Side-chain replacements in a minibinder for a NifU-like protein

The target is a NifU-like protein from Pseudomonadota.

Target sequence: MTTSLLPTPSAASMAPATDDDRLRRIAATIEEMRPMLQNDGGDMELVEVSGDVVRVGLRGACVGCGMAGHTLGAVRRRLVEVLGTHIRVLPAPLP

Starting binder sequence: SPADERLAASFRGILEQLMREVKREGDDAYFDEYARAMARFLGGWSERAKEIFVRVARQVKAENA

Structure prediction before any mutation:
């Protein structure tokens, strides 16, 4: 597998930022997974990325019945697949 | 109570899976960080759920230390 970090392509305005590309991929992955939760009456949102830590807010049904842990586990496993690196996924307080 | 036991079993399954992943990846600090964040999250809607979760997390950590 040939793996390369794609630079952020906006040449005139952006510092080189592999971190920006990583953030975009994490956000896209979170958005891809939202229908899974929405089908069950929940939702999630990306709250923060700091290094390898991704904080995710959870909404809706079954937040407090143990389903939050299953959801966060699924998010983590998917992000590891997408990024090819370990990721910590943590719940974030609801606003 | 039977409801508490079901919730504890659910938390245990999740925490044991997390512990396996933490050990496999060599990221031992993640278990503690996850447990703290989840306890805070659960405390926002149920102190009972938080108490059960914290107890189970301590048990899983002790069993895998």

Every structure here is computed, and every binding outcome is inferred from those structures rather than measured.

The first trial makes two replacements in the binder, E25Q and Y30M, and predicted affinity falls sharply. In the starting design, E25 forms a salt bridge with target R76, while Y30 rests against target R76, R88 and L90 and hydrogen bonds to the backbone of V89. Glutamine lacks the charge, and methionine lacks both ring and hydroxyl. Either loss could matter, but the variant cannot be placed reliably on the target. The starting design remains the parent sequence, the best so far and the basis for the next trial.

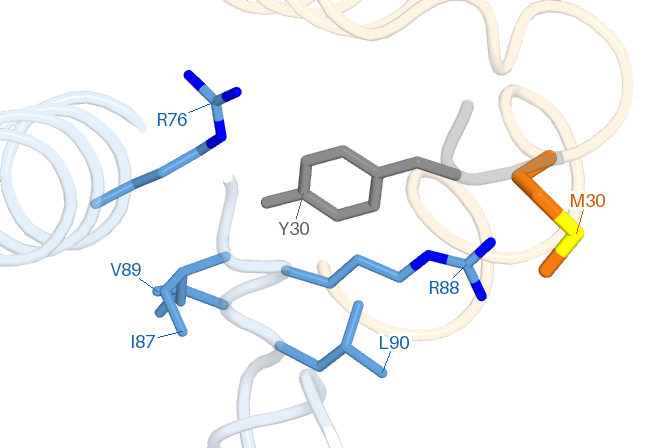
Y30M is laid onto the parent's pose near target R76, R88, V89 and L90, with the old side chain gray, the new one orange and target residues blue. In every panel, a dashed line is a polar contact in that particular model; the text goes by what most predictions agree on, which may be fewer bonds.

For D27W with Y30D, the predicted effect on binding is strongly unfavorable. Tryptophan cannot keep the salt bridge from the binder's loop to target R88, and aspartate offers little of tyrosine's reach or surface. No dependable pose emerges, and both replacements are dropped.

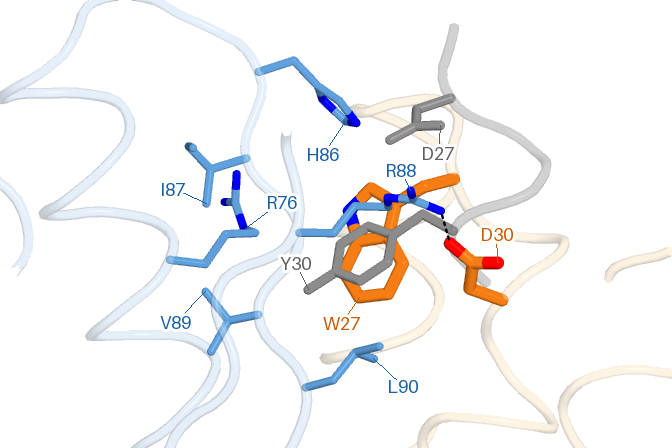
Y30D and D27W are shown beside target R76 and the stretch from H86 to L90.

According to the model, Y30Q with Y34F likely weakens binding greatly. Both sit in the binder's second helix, where the tyrosines lie against target L90. The new pose is again uncertain, and the parent sequence stays. Losing Y30 is the common thread so far, though it never changes alone.

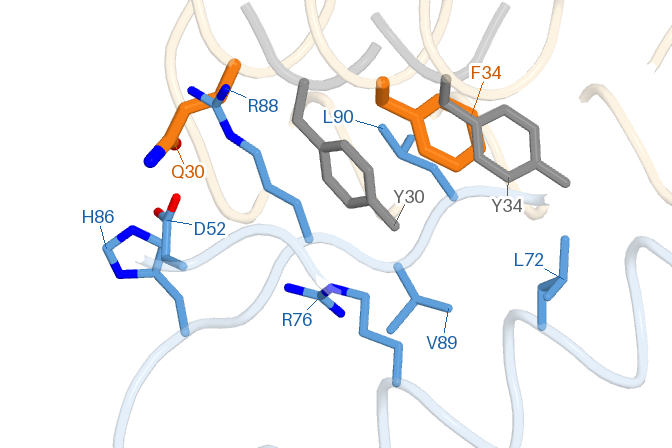
Y30Q and Y34F are overlaid on the parent's pose near target L72, R76, R88 and L90.

After L7I and Y34L, the binder is predicted to lose affinity. In the first helix, L7 touches target C65, but I7 finds no lasting partner. L34 keeps target L90 and adds P91. The binder also shifts, moving I14 off target G69 toward C65 and G66 and taking W45 off target G64. Even modest hydrophobic replacements can apparently reseat the helices, and neither is kept.

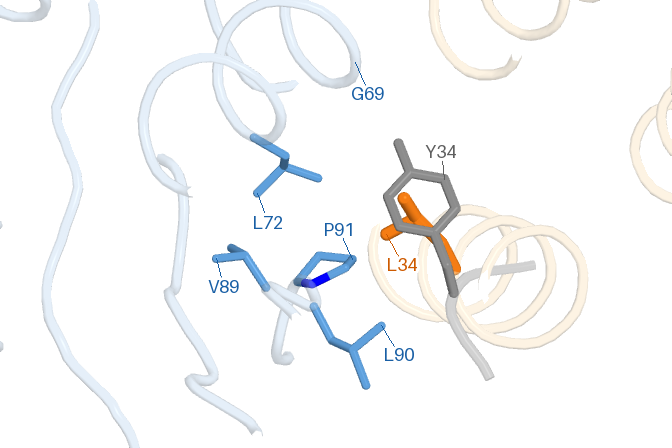
Y34L is shown with target G69, L72, V89, L90 and P91.

The computed effect of I14M with W45I on binding is favorable. M14 covers target G69 and H70 as isoleucine does, while position 45, in the second helix, switches from target G64 to V63. Isoleucine against valine may make a better hydrophobic match than tryptophan against glycine, although the trial cannot separate the two replacements. This variant becomes the parent sequence.

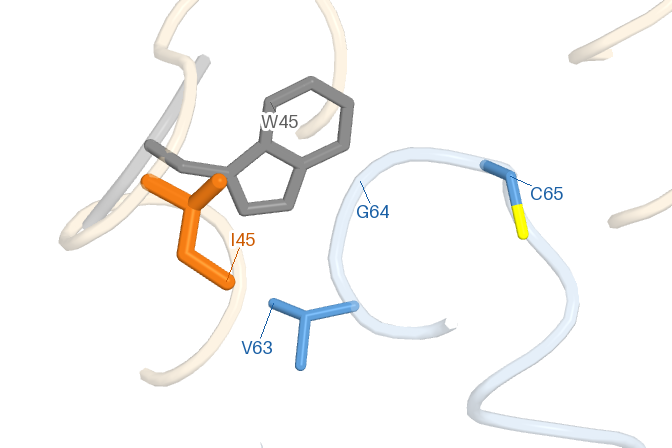
W45I is shown next to target V63, G64 and C65.

The model suggests that M14Y with Y34F enhances binding. Y14 stays on target G69 and H70. F34 holds target L90 and now reaches L72, and binder Y30 gains packing against target V89. A ring without a hydroxyl plausibly suits two leucines, which would point to Y30Q as the trouble in the third trial. Both replacements carry forward.

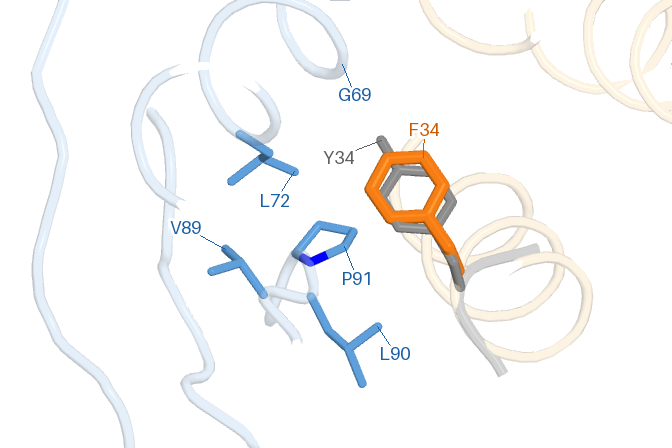
Y34F is shown among target G69, L72, V89, L90 and P91.

With L7Y and L42F, the binder is expected to lose a great deal of affinity. Both leucines touch C65 in a target loop. Two aromatic rings may crowd that spot, but the variant has no trustworthy pose to confirm it. The parent sequence is unchanged.

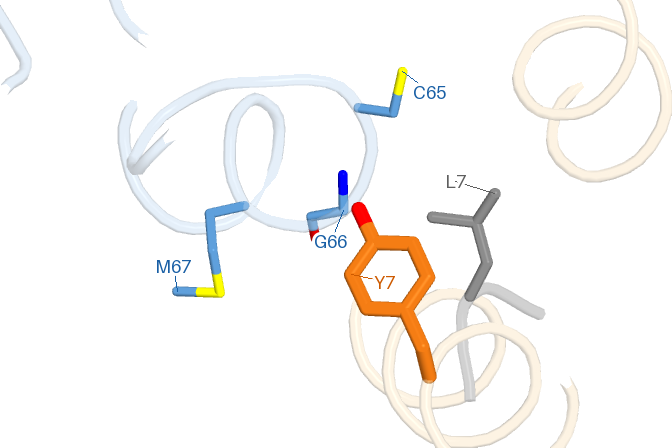
L7Y is overlaid on the parent's pose beside target C65, G66 and M67.

The predicted effect of Y14I with E47R on binding is about neutral. Isoleucine meets the same target G69 and H70, and position 47, in the third helix, has no stable target contact whichever charge it carries. Binder R40 picks up target P93 and binder I45 picks up target L94, while binder Y30 and M38 lose their packing against target V89 and P91, respectively. These changes may offset each other, and the parent sequence stays.

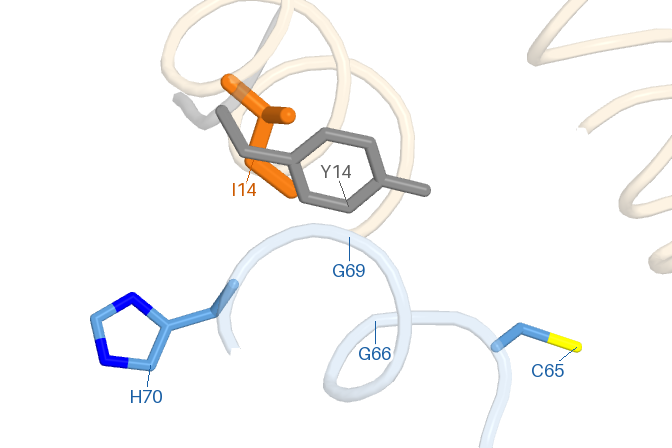
Y14I is shown with target C65, G66, G69 and H70.

By the model's account, Y14V with D28E likely strengthens binding. Valine still reaches target G69 and H70, so those contacts need no large ring. Position 28, in the second helix, has no persistent target contact before or after. Binder I45 gains target L94 and M38 loses target P91, but both also happen in the previous trial, so the contacts do not explain the gain. V14 and E28 join the parent sequence.

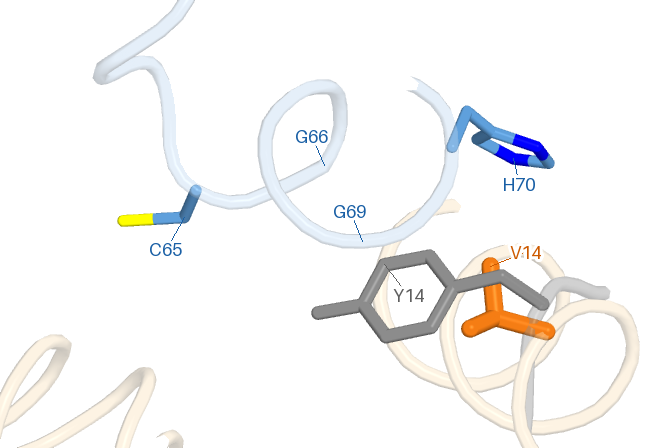
Y14V is shown with target C65, G66, G69 and H70.

After Y30Q and M38W, predicted affinity drops far below that of the parent sequence. In the second helix, W38 extends methionine's contact with target A68 to G69, L72 and P91. Q30, however, keeps only target R88 and loses the backbone hydrogen bond. The salt bridges from binder E21 to target R77 and from E25 to target R76 also disappear. Extra contact at one position does not seem to repay these losses, and the pair is dropped.

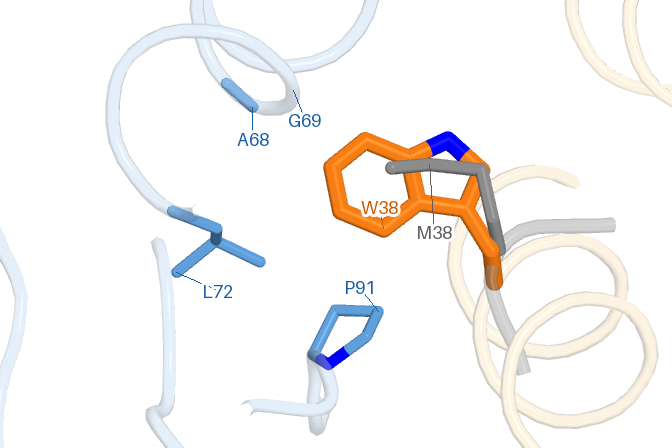
M38W is shown facing target A68, G69, L72 and P91.

For E21R with F41W, the modelled effect on binding is strongly unfavorable. E21, in the first helix, bridges to target R76 and R77, whereas arginine puts a positive charge beside R76. W41 keeps phenylalanine's contacts with target L58, V63, A68 and P91 but loses L94, and binder E33 loses its bridge to target R88. Repulsion is a likely contributor, though the larger ring may share the blame. Neither replacement is kept.

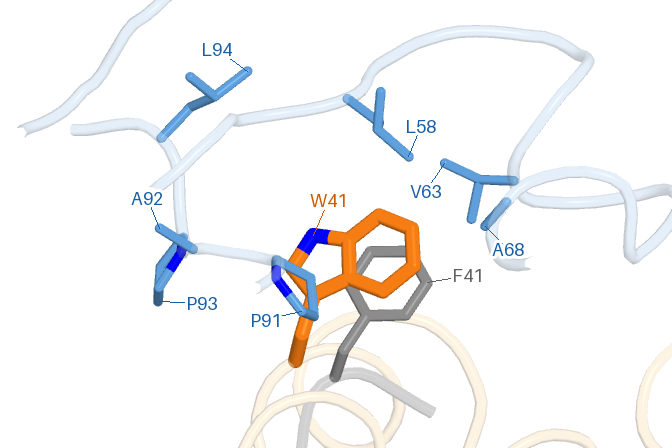
F41W is shown among target L58, V63, A68 and P91 through L94.

The model indicates that S10M with E33I probably leaves binding much the same. In the first helix, S10 hydrogen bonds to the backbone of target G66, while M10 lies against G66 and M67. In the second, I33 keeps target L90 but gives up the salt bridge to R88. Either those polar contacts are dispensable or the new packing compensates. The parent sequence stands.

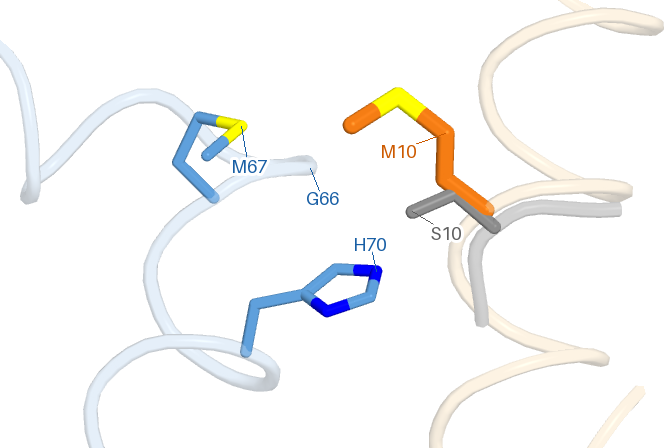
S10M is shown near target G66, M67 and H70.

After V14N and F41M, predicted affinity is roughly level with the parent sequence. N14 keeps target G69 and H70 and adds a hydrogen bond to the G69 backbone. M41 retains only target V63 from the ring's broad patch. New hydrogen bonds, including ones from binder S10 to target H70 and D27 to target H86, may balance the lost packing. The variant is not adopted.

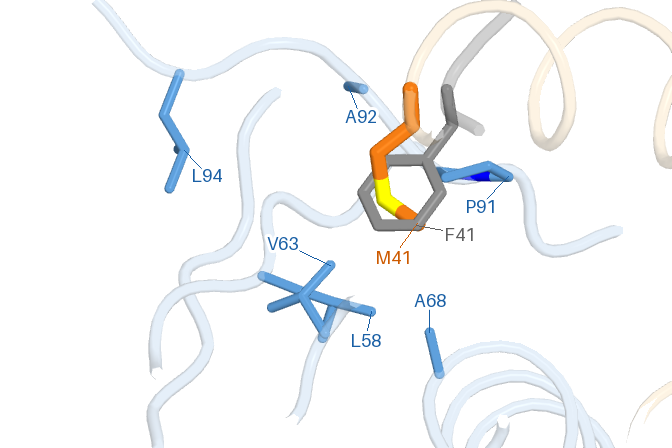
F41M is shown with target L58, V63, A68, P91 and L94.

The computed effect of E25K with E33Y on binding is unfavorable. K25 still touches target H86 but cannot bridge to R76. Y33 leans on target R88, losing both the salt bridge and the contact with L90. Binder E21 also lets go of target R77. A less acidic binder probably suits this arginine-rich surface less well, and the parent sequence stays.

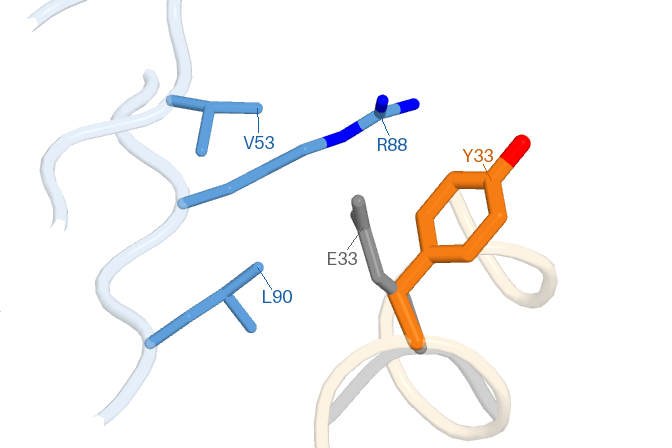
E33Y is shown beside target V53, R88 and L90.

From what the model says, Q17E with E33L likely has little effect on binding. Position 17, in the first helix, only grazes target R77 in either form. L33 rests against target R88 without a salt bridge, again suggesting that this charge pair is optional. Neither replacement carries forward.

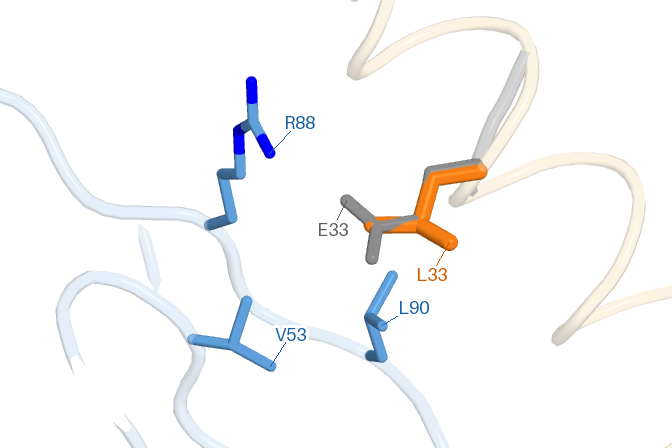
E33L is shown beside target V53, R88 and L90.

With E47P and V56A, the binder is predicted to lose affinity. Neither third-helix position holds a target contact before or after, yet binder F41 and I45 both lose target L94. The effect may be indirect, since proline constrains the backbone and alanine offers less bulk for internal packing. The pair is set aside.

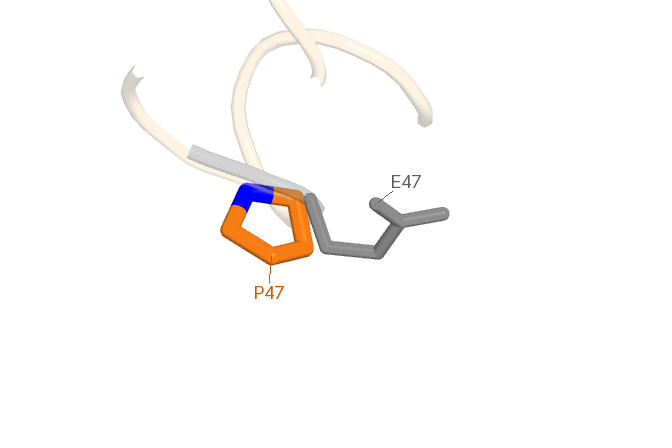
E47P is shown with no target residue close enough to draw.

For Q17D with E33M, the predicted effect on binding is strongly unfavorable. D17 loses the faint contact with target R77, and M33 keeps target L90 without the bridge to R88. Binder L7, V14 and E25 slip off target C65, G69 and H86, respectively, while L18 gains target G69 and M38 gains target P91. The first helix may be seated differently, but the contacts at the replaced positions do not explain so large a drop. The parent sequence remains.

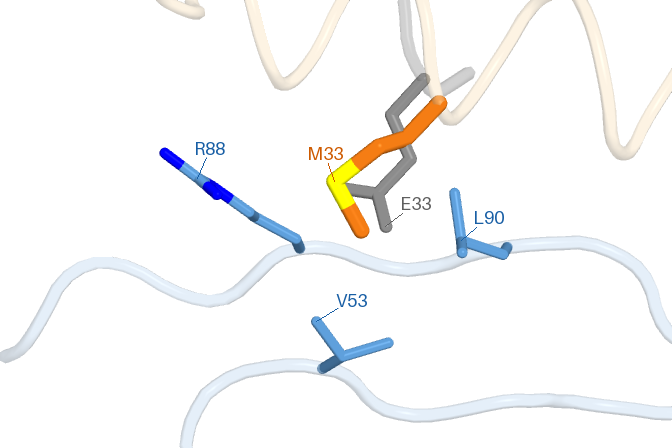
E33M is shown beside target V53, R88 and L90.

The model suggests that E25W with A37M diminishes binding. W25 keeps target H86 but loses the salt bridge to R76. In the second helix, M37 meets the same target L90 and P91 as alanine, while binder F41 and I45 lose target L94. Either the missing charge or the added bulk could be responsible, and both replacements are dropped.

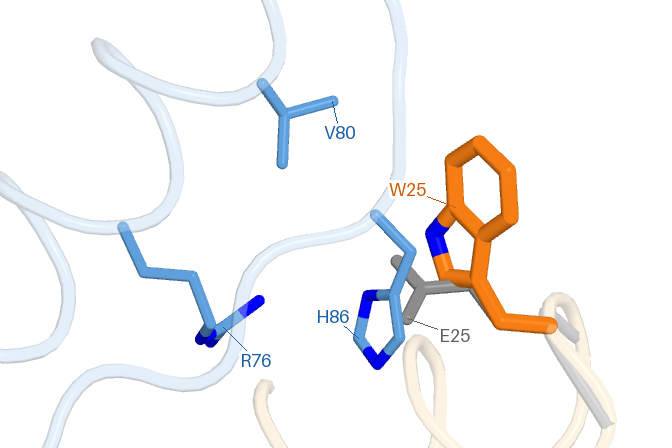
E25W is shown near target R76, V80 and H86.

After F34L and F41V, predicted affinity falls steeply. F34 sits against target L72 and L90, whereas L34 only brushes V89, L90 and P91. V41 leaves target L58, V63, A68 and L94, touching just P91, A92 and P93. Binder A37 also loses target L90. The smaller side chains seem unable to span the hydrophobic surface that the rings cover, and the parent sequence is retained.

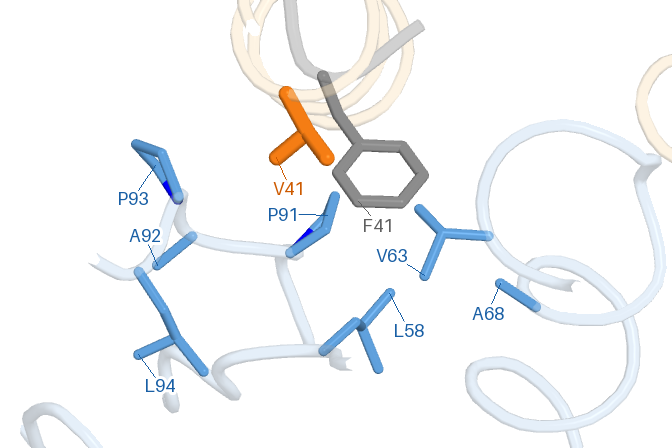
F41V is shown among target L58, V63, A68 and P91 through L94.

The best design overall comes from the ninth trial and differs from the start by I14V, D28E, Y34F and W45I. Its interface is confidently modelled, and its predicted binding is far better than the starting design's.

Final binder sequence: SPADERLAASFRGVLEQLMREVKREGDEAYFDEFARAMARFLGGISERAKEIFVRVARQVKAENA

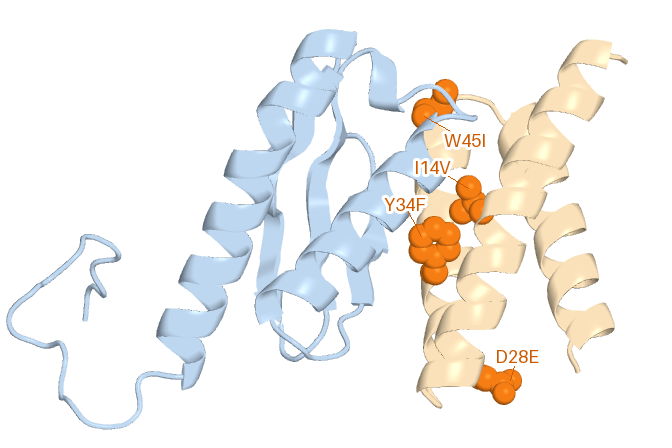
The whole final complex is shown with the target pale blue, the binder pale orange and the side chains that differ from the start as orange spheres.

For this target, the predictions favor a hydrophobic second helix flanked by acidic side chains. They favor tyrosine at binder position 30, where it can both pack against the target's R88 to L90 strand and hydrogen bond to its backbone. Phenylalanine suits position 34, between target L72 and L90, and position 41, across target L58, V63, A68, P91 and L94, although M41 is tolerated alongside V14N. The best design also has a small A37, I45 against target V63 and L94, and L7 against target C65. Position 14 accepts varied side chains over target G69 and H70, with valine in the top variant.

The favored acids are binder E21, E25 and D27, facing target R76, R77 and R88, while binder E33 can give way to isoleucine or leucine in the pairs tried. Because every trial changes two positions, these preferences remain inferences. The predictions argue against removing Y30, placing positive charges opposite the target's arginines, shrinking position 34 to leucine, crowding target C65 with added rings, and assuming that the third helix is free to change.